The target was a DUF6292 domain-containing protein from Pseudonocardiaceae.

Target sequence: MDADTTDDLSRGLAAYVHAVAKALDVPVEGTTCEVSDTATAYLALATRLANYPDHDLMLVWSEQHGWEAAVETEPGVVTEVIAYFGDEPLPEPGQVLAFVRAIVEGRHWGGSRPTFSTVDNRRELAARSSRYITGRDSDT

Starting nanobody, numbered sequentially along the chain rather than by an antibody scheme: QVQLVESGGGLVQAEGSLRLSCLVSGDTSDSISMGWYRQAPGKQREFVARIYLGVFPTYADSVRGRFTISKDNSKKTLYLQMGSLQPEDTAVYYCRLKGDDVYWGQGTQVTVSS

Predicted complex (target, then binder):
Amino acid sequence: MDADTTDDLSRGLAAYVHAVAKALDVPVEGTTCEVSDTATAYLALATRLANYPDHDLMLVWSEQHGWEAAVETEPGVVTEVIAYFGDEPLPEPGQVLAFVRAIVEGRHWGGSRPTFSTVDNRRELAARSSRYITGRDSDT
Amino acid sequence: QVQLVESGGGLVQAEGSLRLSCLVSGDTSDSISMGWYRQAPGKQREFVARIYLGVFPTYADSVRGRFTISKDNSKKTLYLQMGSLQPEDTAVYYCRLKGDDVYWGQGTQVTVSS
Repeated sequence: MDADTTDDLSRGLAAYVHAVAKALDVPVEGTTCEVSDTATAYLALATRLANYPDHDLMLVWSEQHGWEAAVETEPGVVTEVIAYFGDEPLPEPGQVLAFVRAIVEGRHWGGSRPTFSTVDNRRELAARSSRYITGRDSDT
Repeated sequence: QVQLVESGGGLVQAEGSLRLSCLVSGDTSDSISMGWYRQAPGKQREFVARIYLGVFPTYADSVRGRFTISKDNSKKTLYLQMGSLQPEDTAVYYCRLKGDDVYWGQGTQVTVSS
């Protein structure tokens, strides 16, 4: 893994996550994104499910598993994964919205936990996410 | 096309109460969130409260415990019950709906006198 690929992914992933946040009506302050030995992101949805009334719903992204919906049962320490998006690491922002709608409405999404390769994956992730850097950013 | 019309603003004394209404018309089947924002003179518009995807409401820290957002689907109306009003709550209050696009109402003035 070279430094150029890590830098490219860092910019692309941040732009992608912001596009997802915009589609979900999440302010940029509710997002975090980190690319180091691992690549991860978090979105705070600032809402709760009926069956988890004491815990905020969040989205977690990792390069190994893609999008997951989770609740934070102890802040900064314990999360419980409720659902996995499935076998696509970079779904369109509208597909992530559909995933969140299903969870909030109590519908089964049907995705199983994927495991994506991390060996050569970053160059392709960087290339795919880069389109969001050059996308139209007129609403923020 | 979605249209939002706010009502219920007015002049009220500190510690008083008001209820704002937002009548929603048009196709809202793809809505993501509905909520209230406010803008005081010379300030940026700020978040007040929202209902996200029909789940628990979320509030700005400055209004938590004093304001309550609710929705009556049969009347297509979003409400903001405002209690323990303070002069700092003086602003134009806007109803906002996020679907594919963002829609705003024209606003209703709330003025809280000391």

All structures and binding effects here were computed rather than measured, so experiments might show something different.

The first mutant combined Tyr52Trp and Phe56Tyr in the binder's CDR2, and it ranked higher than the starting design. Tyr52 had hydrogen bonded to the backbone of target Leu24 and rested against Leu24 and Thr47. Trp52 kept the hydrogen bond and lay against Val26, Leu45, Thr47 and Val100, while binder position 56 shifted from target Arg48 to Thr47. The larger indole plausibly covered this mostly nonpolar patch better, although neither substitution was tested alone. This mutant became the template.

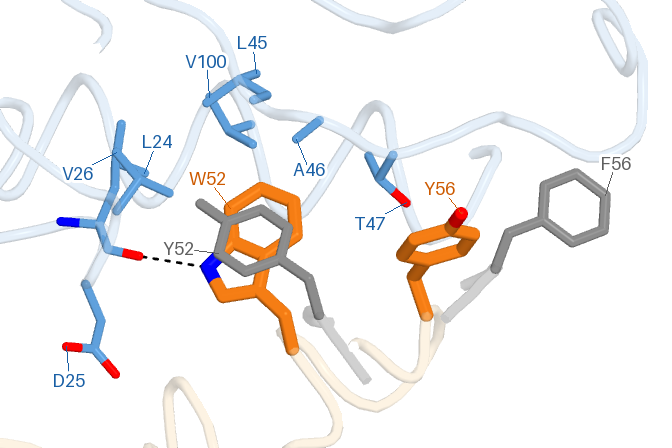
Tyr52Trp and Phe56Tyr, with old side chains in gray, new ones in orange and target residues, including Leu24, Val26, Leu45, Thr47 and Val100, in blue. In every panel, a dashed line is a polar contact in that particular model; the text counts only contacts that most of the models share.

With Ser31Ala and Ile32Thr in CDR1 and Leu53Phe in CDR2, predicted affinity was about the same. Position 31 still bonded to target Arg101 through its backbone, and position 32 traded target Leu97 for Leu24. Phe53 added Leu97 and Val100 to the leucine's contacts with target Arg101 and Val104. The broader contact brought no net gain in this combination, and the template was kept.

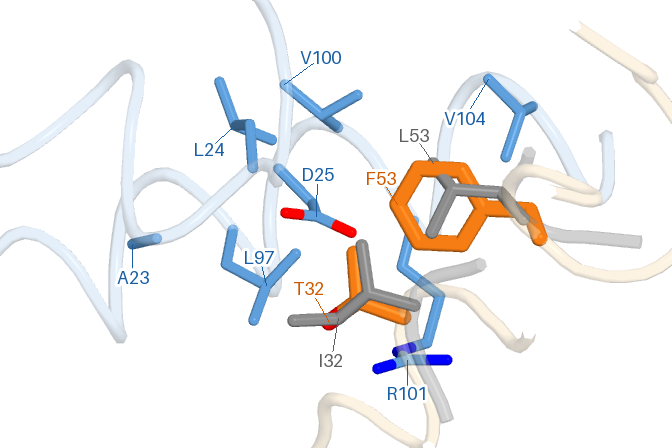
Leu53Phe and Ile32Thr near target Leu24, Leu97, Val100, Arg101 and Val104.

Ser31Met alone left the ranking essentially unchanged and was not adopted. Like serine, methionine bonded to target Arg101 through its backbone, an interaction that needs no particular side chain.

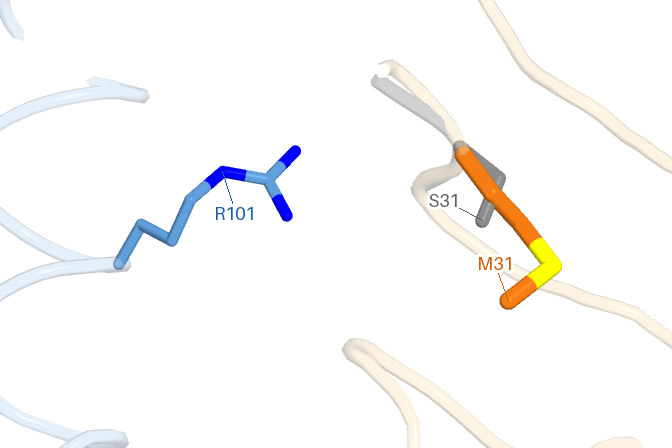
Ser31Met beside target Arg101.

Ser33His, in CDR1, was predicted to weaken binding greatly. Ser33 had hydrogen bonded to Asp25, in a target loop, but the mutant could not be placed reliably on the target. An imidazole ring may have been too bulky for a spot that suited a small hydroxyl group. The template stayed as it was.

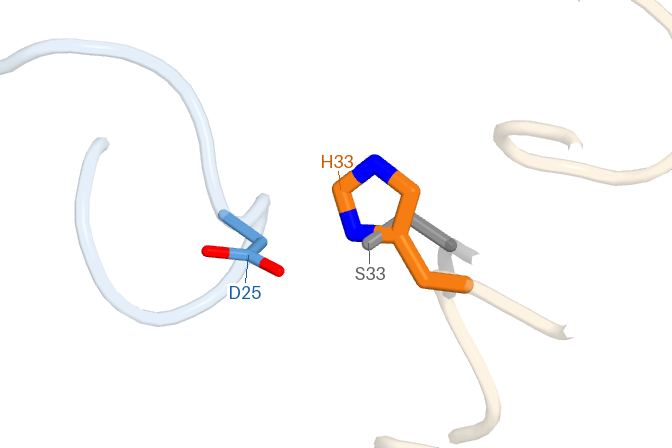
Ser33His beside target Asp25.

A mutant carrying Ser31Arg, Ile32Phe and Val55Leu ranked far lower and was dropped. In the template, these positions had bonded to target Arg101, leaned on Leu97 and grazed Val104, respectively. The mutant's binding mode was too uncertain for new contacts to be read. Crowding by larger side chains, or repulsion between binder Arg31 and target Arg101, could have been responsible.

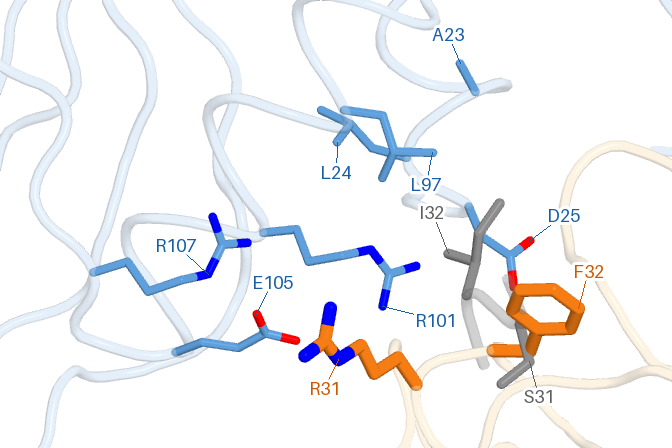
Ile32Phe and Ser31Arg near target Leu24, Leu97, Arg101 and Glu105.

Thr58Gln, in CDR2, was predicted to strengthen binding. Threonine had made no consistent contact, whereas glutamine hydrogen bonded to the backbone of target Leu45 and Ala46. Its longer side chain probably let the amide reach a loop that threonine could not. Binder Tyr56 also gained a hydrogen bond to the backbone of target Val104, while Trp52 lost touch with Val26. The mutant became the new template.

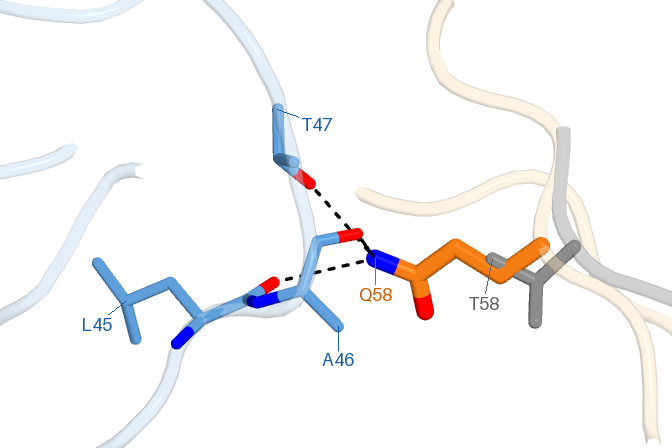
Thr58Gln beside target Leu45, Ala46 and Thr47.

Predicted affinity was higher with Ser31Glu, Ile32Val and Tyr56Ile together. Glu31 kept the backbone bond to target Arg101, and Val32, like the isoleucine, lay against Leu24 and Leu97. Ile56 retained contact with target Thr47 and Val104 but gave up the tyrosine's hydrogen bond. Binder Trp52 exchanged Thr47 for Val26, and Leu53 picked up Val100. A snugger nonpolar fit or an acidic residue near Arg101 may have helped, but no single substitution could be credited. All three were carried into the template.

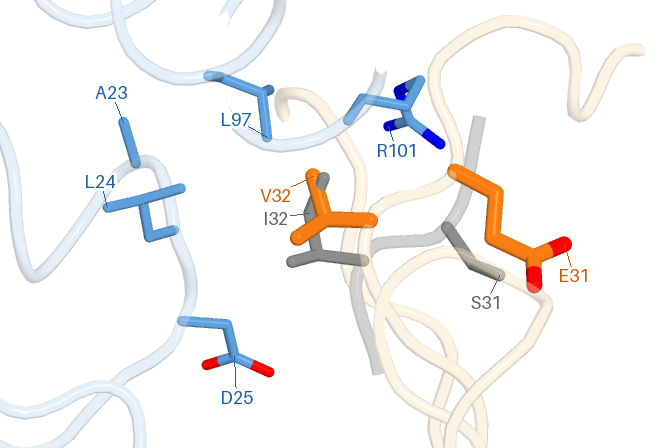
Ile32Val and Ser31Glu near target Leu24, Leu97 and Arg101.

Combining Ile56Leu with Arg96Lys and Lys98Glu in CDR3 gave a much lower predicted affinity. Leu56 touched target Thr47 and Val104 just as isoleucine had. Lys96, however, did not maintain the arginine's salt bridge to target Asp25, and Glu98 put a negative charge next to that aspartate where a lysine had been. The altered charges around Asp25 seemed the likeliest cause, though their effects were not separated. The template was retained.

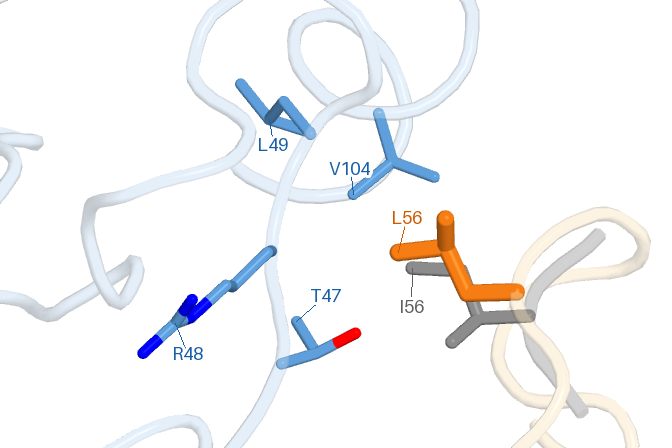
Ile56Leu near target Thr47, Arg48, Leu49 and Val104.

The CDR2 pair Arg50Leu and Ile56Gln ranked far below the template and was discarded. Arg50 had formed a salt bridge with target Asp25 and a hydrogen bond to its backbone, whereas Leu50 only brushed it. Gln56 hydrogen bonded to target Thr47 but no longer reached Val104. A purely nonpolar group beside the aspartate, the loss of nonpolar contact at position 56, or both may have been costly.

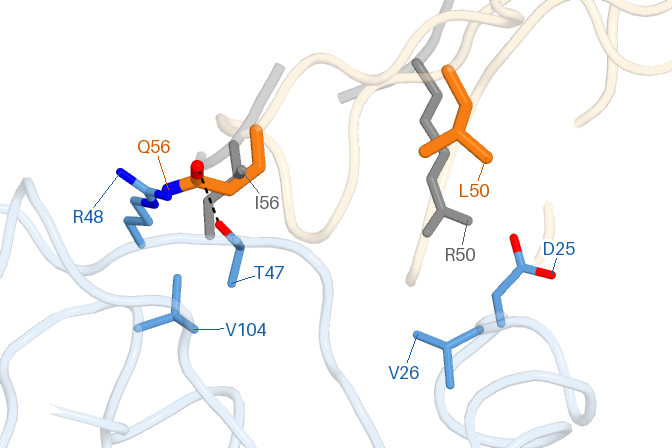
Ile56Gln and Arg50Leu near target Asp25, Val26, Thr47 and Val104.

Met34Ile in CDR1 and Gly99Ala in CDR3 together made little difference to predicted affinity. Neither position engaged the target consistently before or after, and neither substitution was kept.

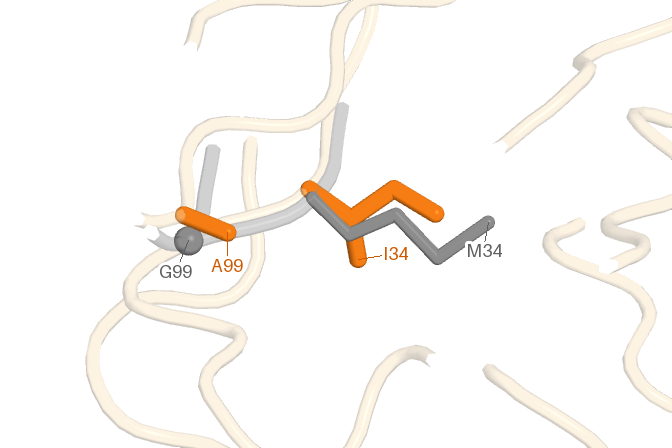
Met34Ile and Gly99Ala, with no target residue close enough to be drawn.

On its own, Gly99Ala ranked about level with the template, which stayed in place. The added methyl group found no partner on the target. Binder Trp52 regained contact with target Thr47, with no evident benefit.

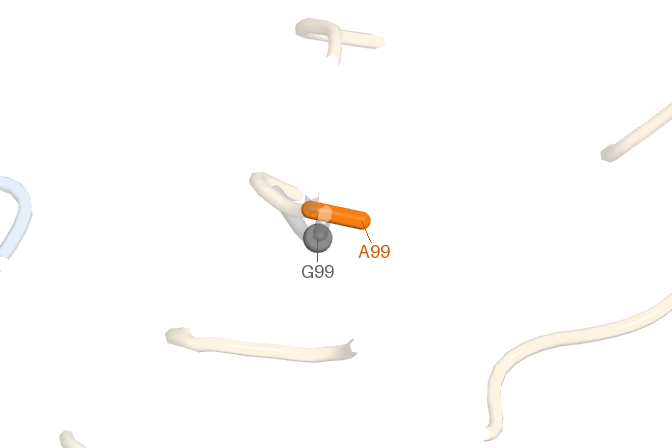
Gly99Ala, with no target residue near enough to appear.

Leu53Asn was predicted to weaken binding sharply. Leucine had nestled against Val100, Arg101 and Val104 on a target helix, and asparagine replaced those contacts with hydrogen bonds to Arg101 and Glu105. Elsewhere, binder Val32 lost target Leu24, Trp52 lost Val26, and Arg50 lost its bond to the Asp25 backbone. The new polar bonds apparently could not make up for the lost nonpolar contact and the loosening around it, so Leu53 was retained.

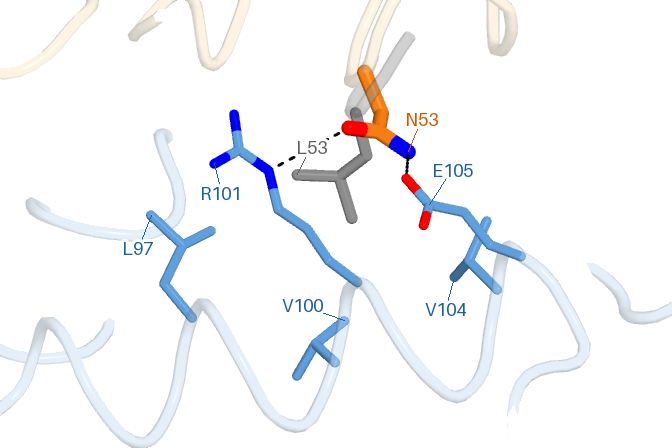
Leu53Asn near target Val100, Arg101, Val104 and Glu105.

For Arg50His, the ranking barely moved. Histidine made only glancing contact with target Asp25, without the arginine's salt bridge or backbone hydrogen bond. Those interactions therefore seemed dispensable here, and their loss alone was unlikely to explain the earlier Arg50Leu and Ile56Gln result. The template kept Arg50.

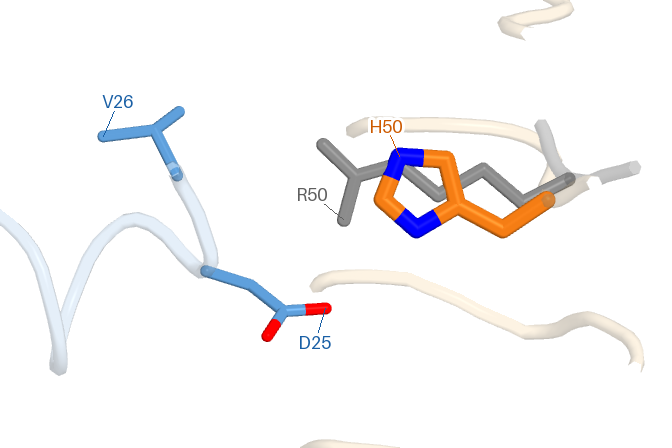
Arg50His beside target Asp25 and Val26.

Predicted affinity was far lower for Trp52Arg, Leu53Val and Ile56Ser together. The original side chains had covered target Val26, Leu45, Thr47, Val100, Arg101 and Val104, and no dependable complex emerged for the mutant. Making these residues charged, smaller and polar, respectively, probably removed too much of CDR2's nonpolar face. None of the substitutions was adopted.

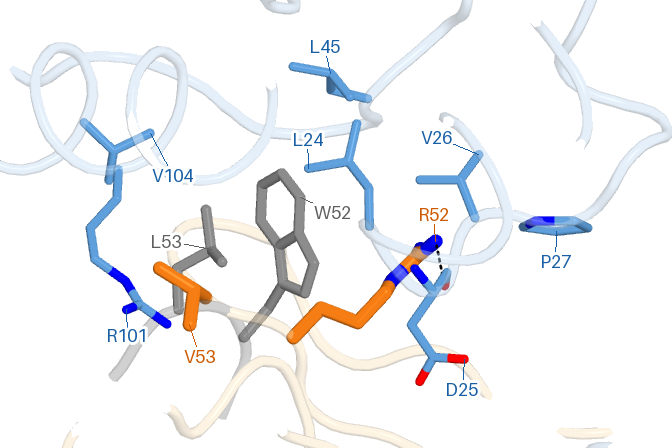
Trp52Arg and Leu53Val near target Leu24, Val26, Leu45, Arg101 and Val104.

The mutant with Glu31Asp, Ser33Tyr and Arg50Lys ranked much lower, leaving the template unchanged. Lys50 reproduced the arginine's interactions with target Asp25, but Asp31 lost the bond to Arg101. Tyr33 gave up the serine's hydrogen bond to Asp25, instead pressing against Leu24 and Asp25 and bonding to the backbone of target Ala23. Binder Val32 came away from Leu24 and Leu97, and Trp52 swapped Val26 for Thr47. A ring at position 33 may have displaced CDR1, which would fit the Ser33His result, although tyrosine was not tested alone.

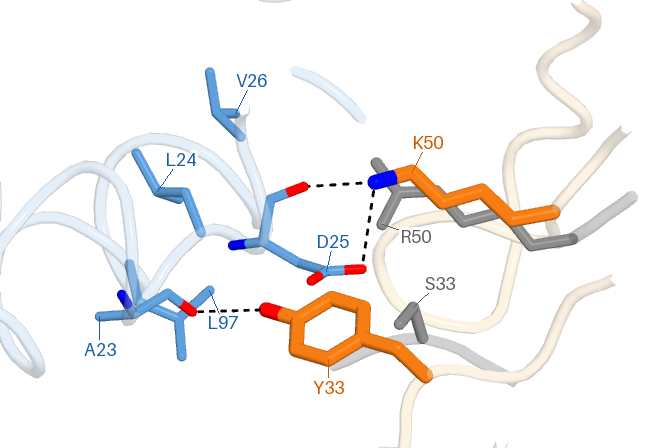
Ser33Tyr and Arg50Lys near target Ala23, Leu24, Asp25 and Leu97.

Ile56Val had no appreciable effect on predicted affinity and was not carried forward. The shorter side chain lost target Thr47 but still met Val104, suggesting that the Thr47 contact contributed little.

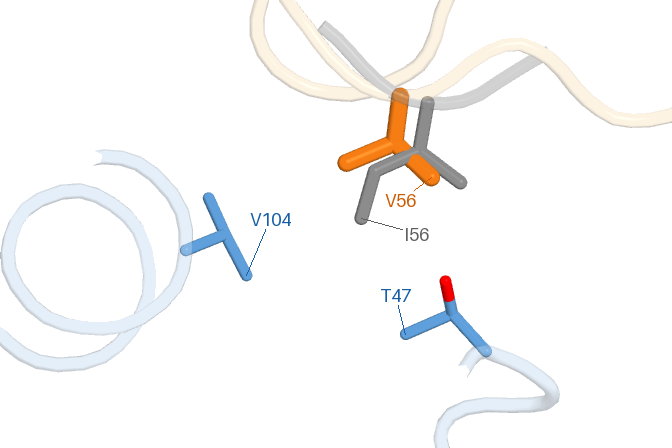
Ile56Val beside target Thr47 and Val104.

Leu53Tyr lowered predicted affinity substantially. Tyrosine kept the leucine's contacts with target Val100, Arg101 and Val104, added Leu24 and hydrogen bonded to the backbone of Leu97. Binder Ser33 and Trp52 also gained contacts, so the contacts did not explain the drop. Since phenylalanine had been tolerated in an earlier combination, the cost of burying a hydroxyl group in a nonpolar site was one possibility. The template kept Leu53.

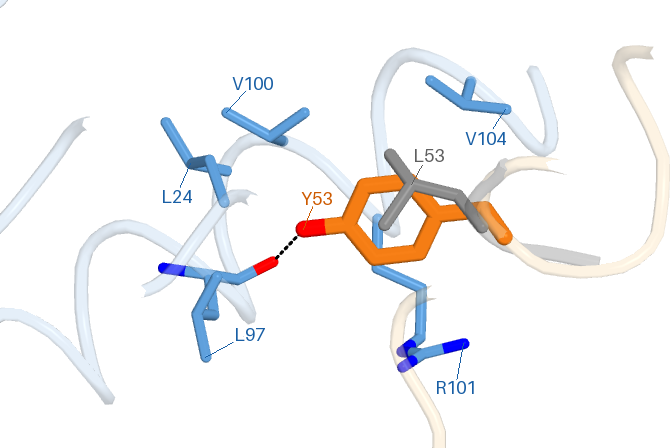
Leu53Tyr near target Leu24, Leu97, Val100, Arg101 and Val104.

The best design overall was the template carrying Ser31Glu, Ile32Val, Tyr52Trp, Phe56Ile and Thr58Gln. It ranked far higher than the starting nanobody, and its interface was predicted with confidence.

Final sequence: QVQLVESGGGLVQAEGSLRLSCLVSGDTSDEVSMGWYRQAPGKQREFVARIWLGVIPQYADSVRGRFTISKDNSKKTLYLQMGSLQPEDTAVYYCRLKGDDVYWGQGTQVTVSS

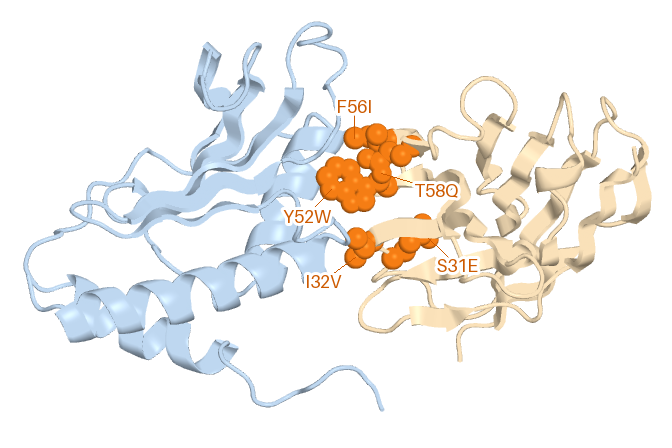
The whole final complex, with the target in pale blue, the binder in pale orange and side chains that differ from the start as orange spheres.

The predictions favored a binder that covered the target's nonpolar patch with hydrophobic side chains of suitable size. Trp52 lay against target Val26 and Leu45 and bonded to the Leu24 backbone, Leu53 met the helix at Val100, Arg101 and Val104, and Val32 sat against Leu24 and Leu97. At binder position 56, isoleucine or valine served about equally well beside target Val104. Glutamine was favored over threonine at position 58, although its bonds to the backbone of target Leu45 and Ala46 were not among the final model's consistent contacts.

Around target Asp25, the predictions favored a small hydrogen-bonding serine at binder position 33, with basic Arg96 and Lys98 nearby. Position 50 accepted arginine or histidine. Position 31 bonded to target Arg101 through its backbone and accommodated several side chains, with glutamate in the best design.

The predictions argued against rings at binder position 33, against asparagine or tyrosine at position 53, and against stripping CDR2 of its nonpolar face. They also disfavored the combination that lost the Arg96 salt bridge and set an acidic residue beside target Asp25. Extra contacts or hydrogen bonds were not, by themselves, a reliable sign of higher predicted affinity.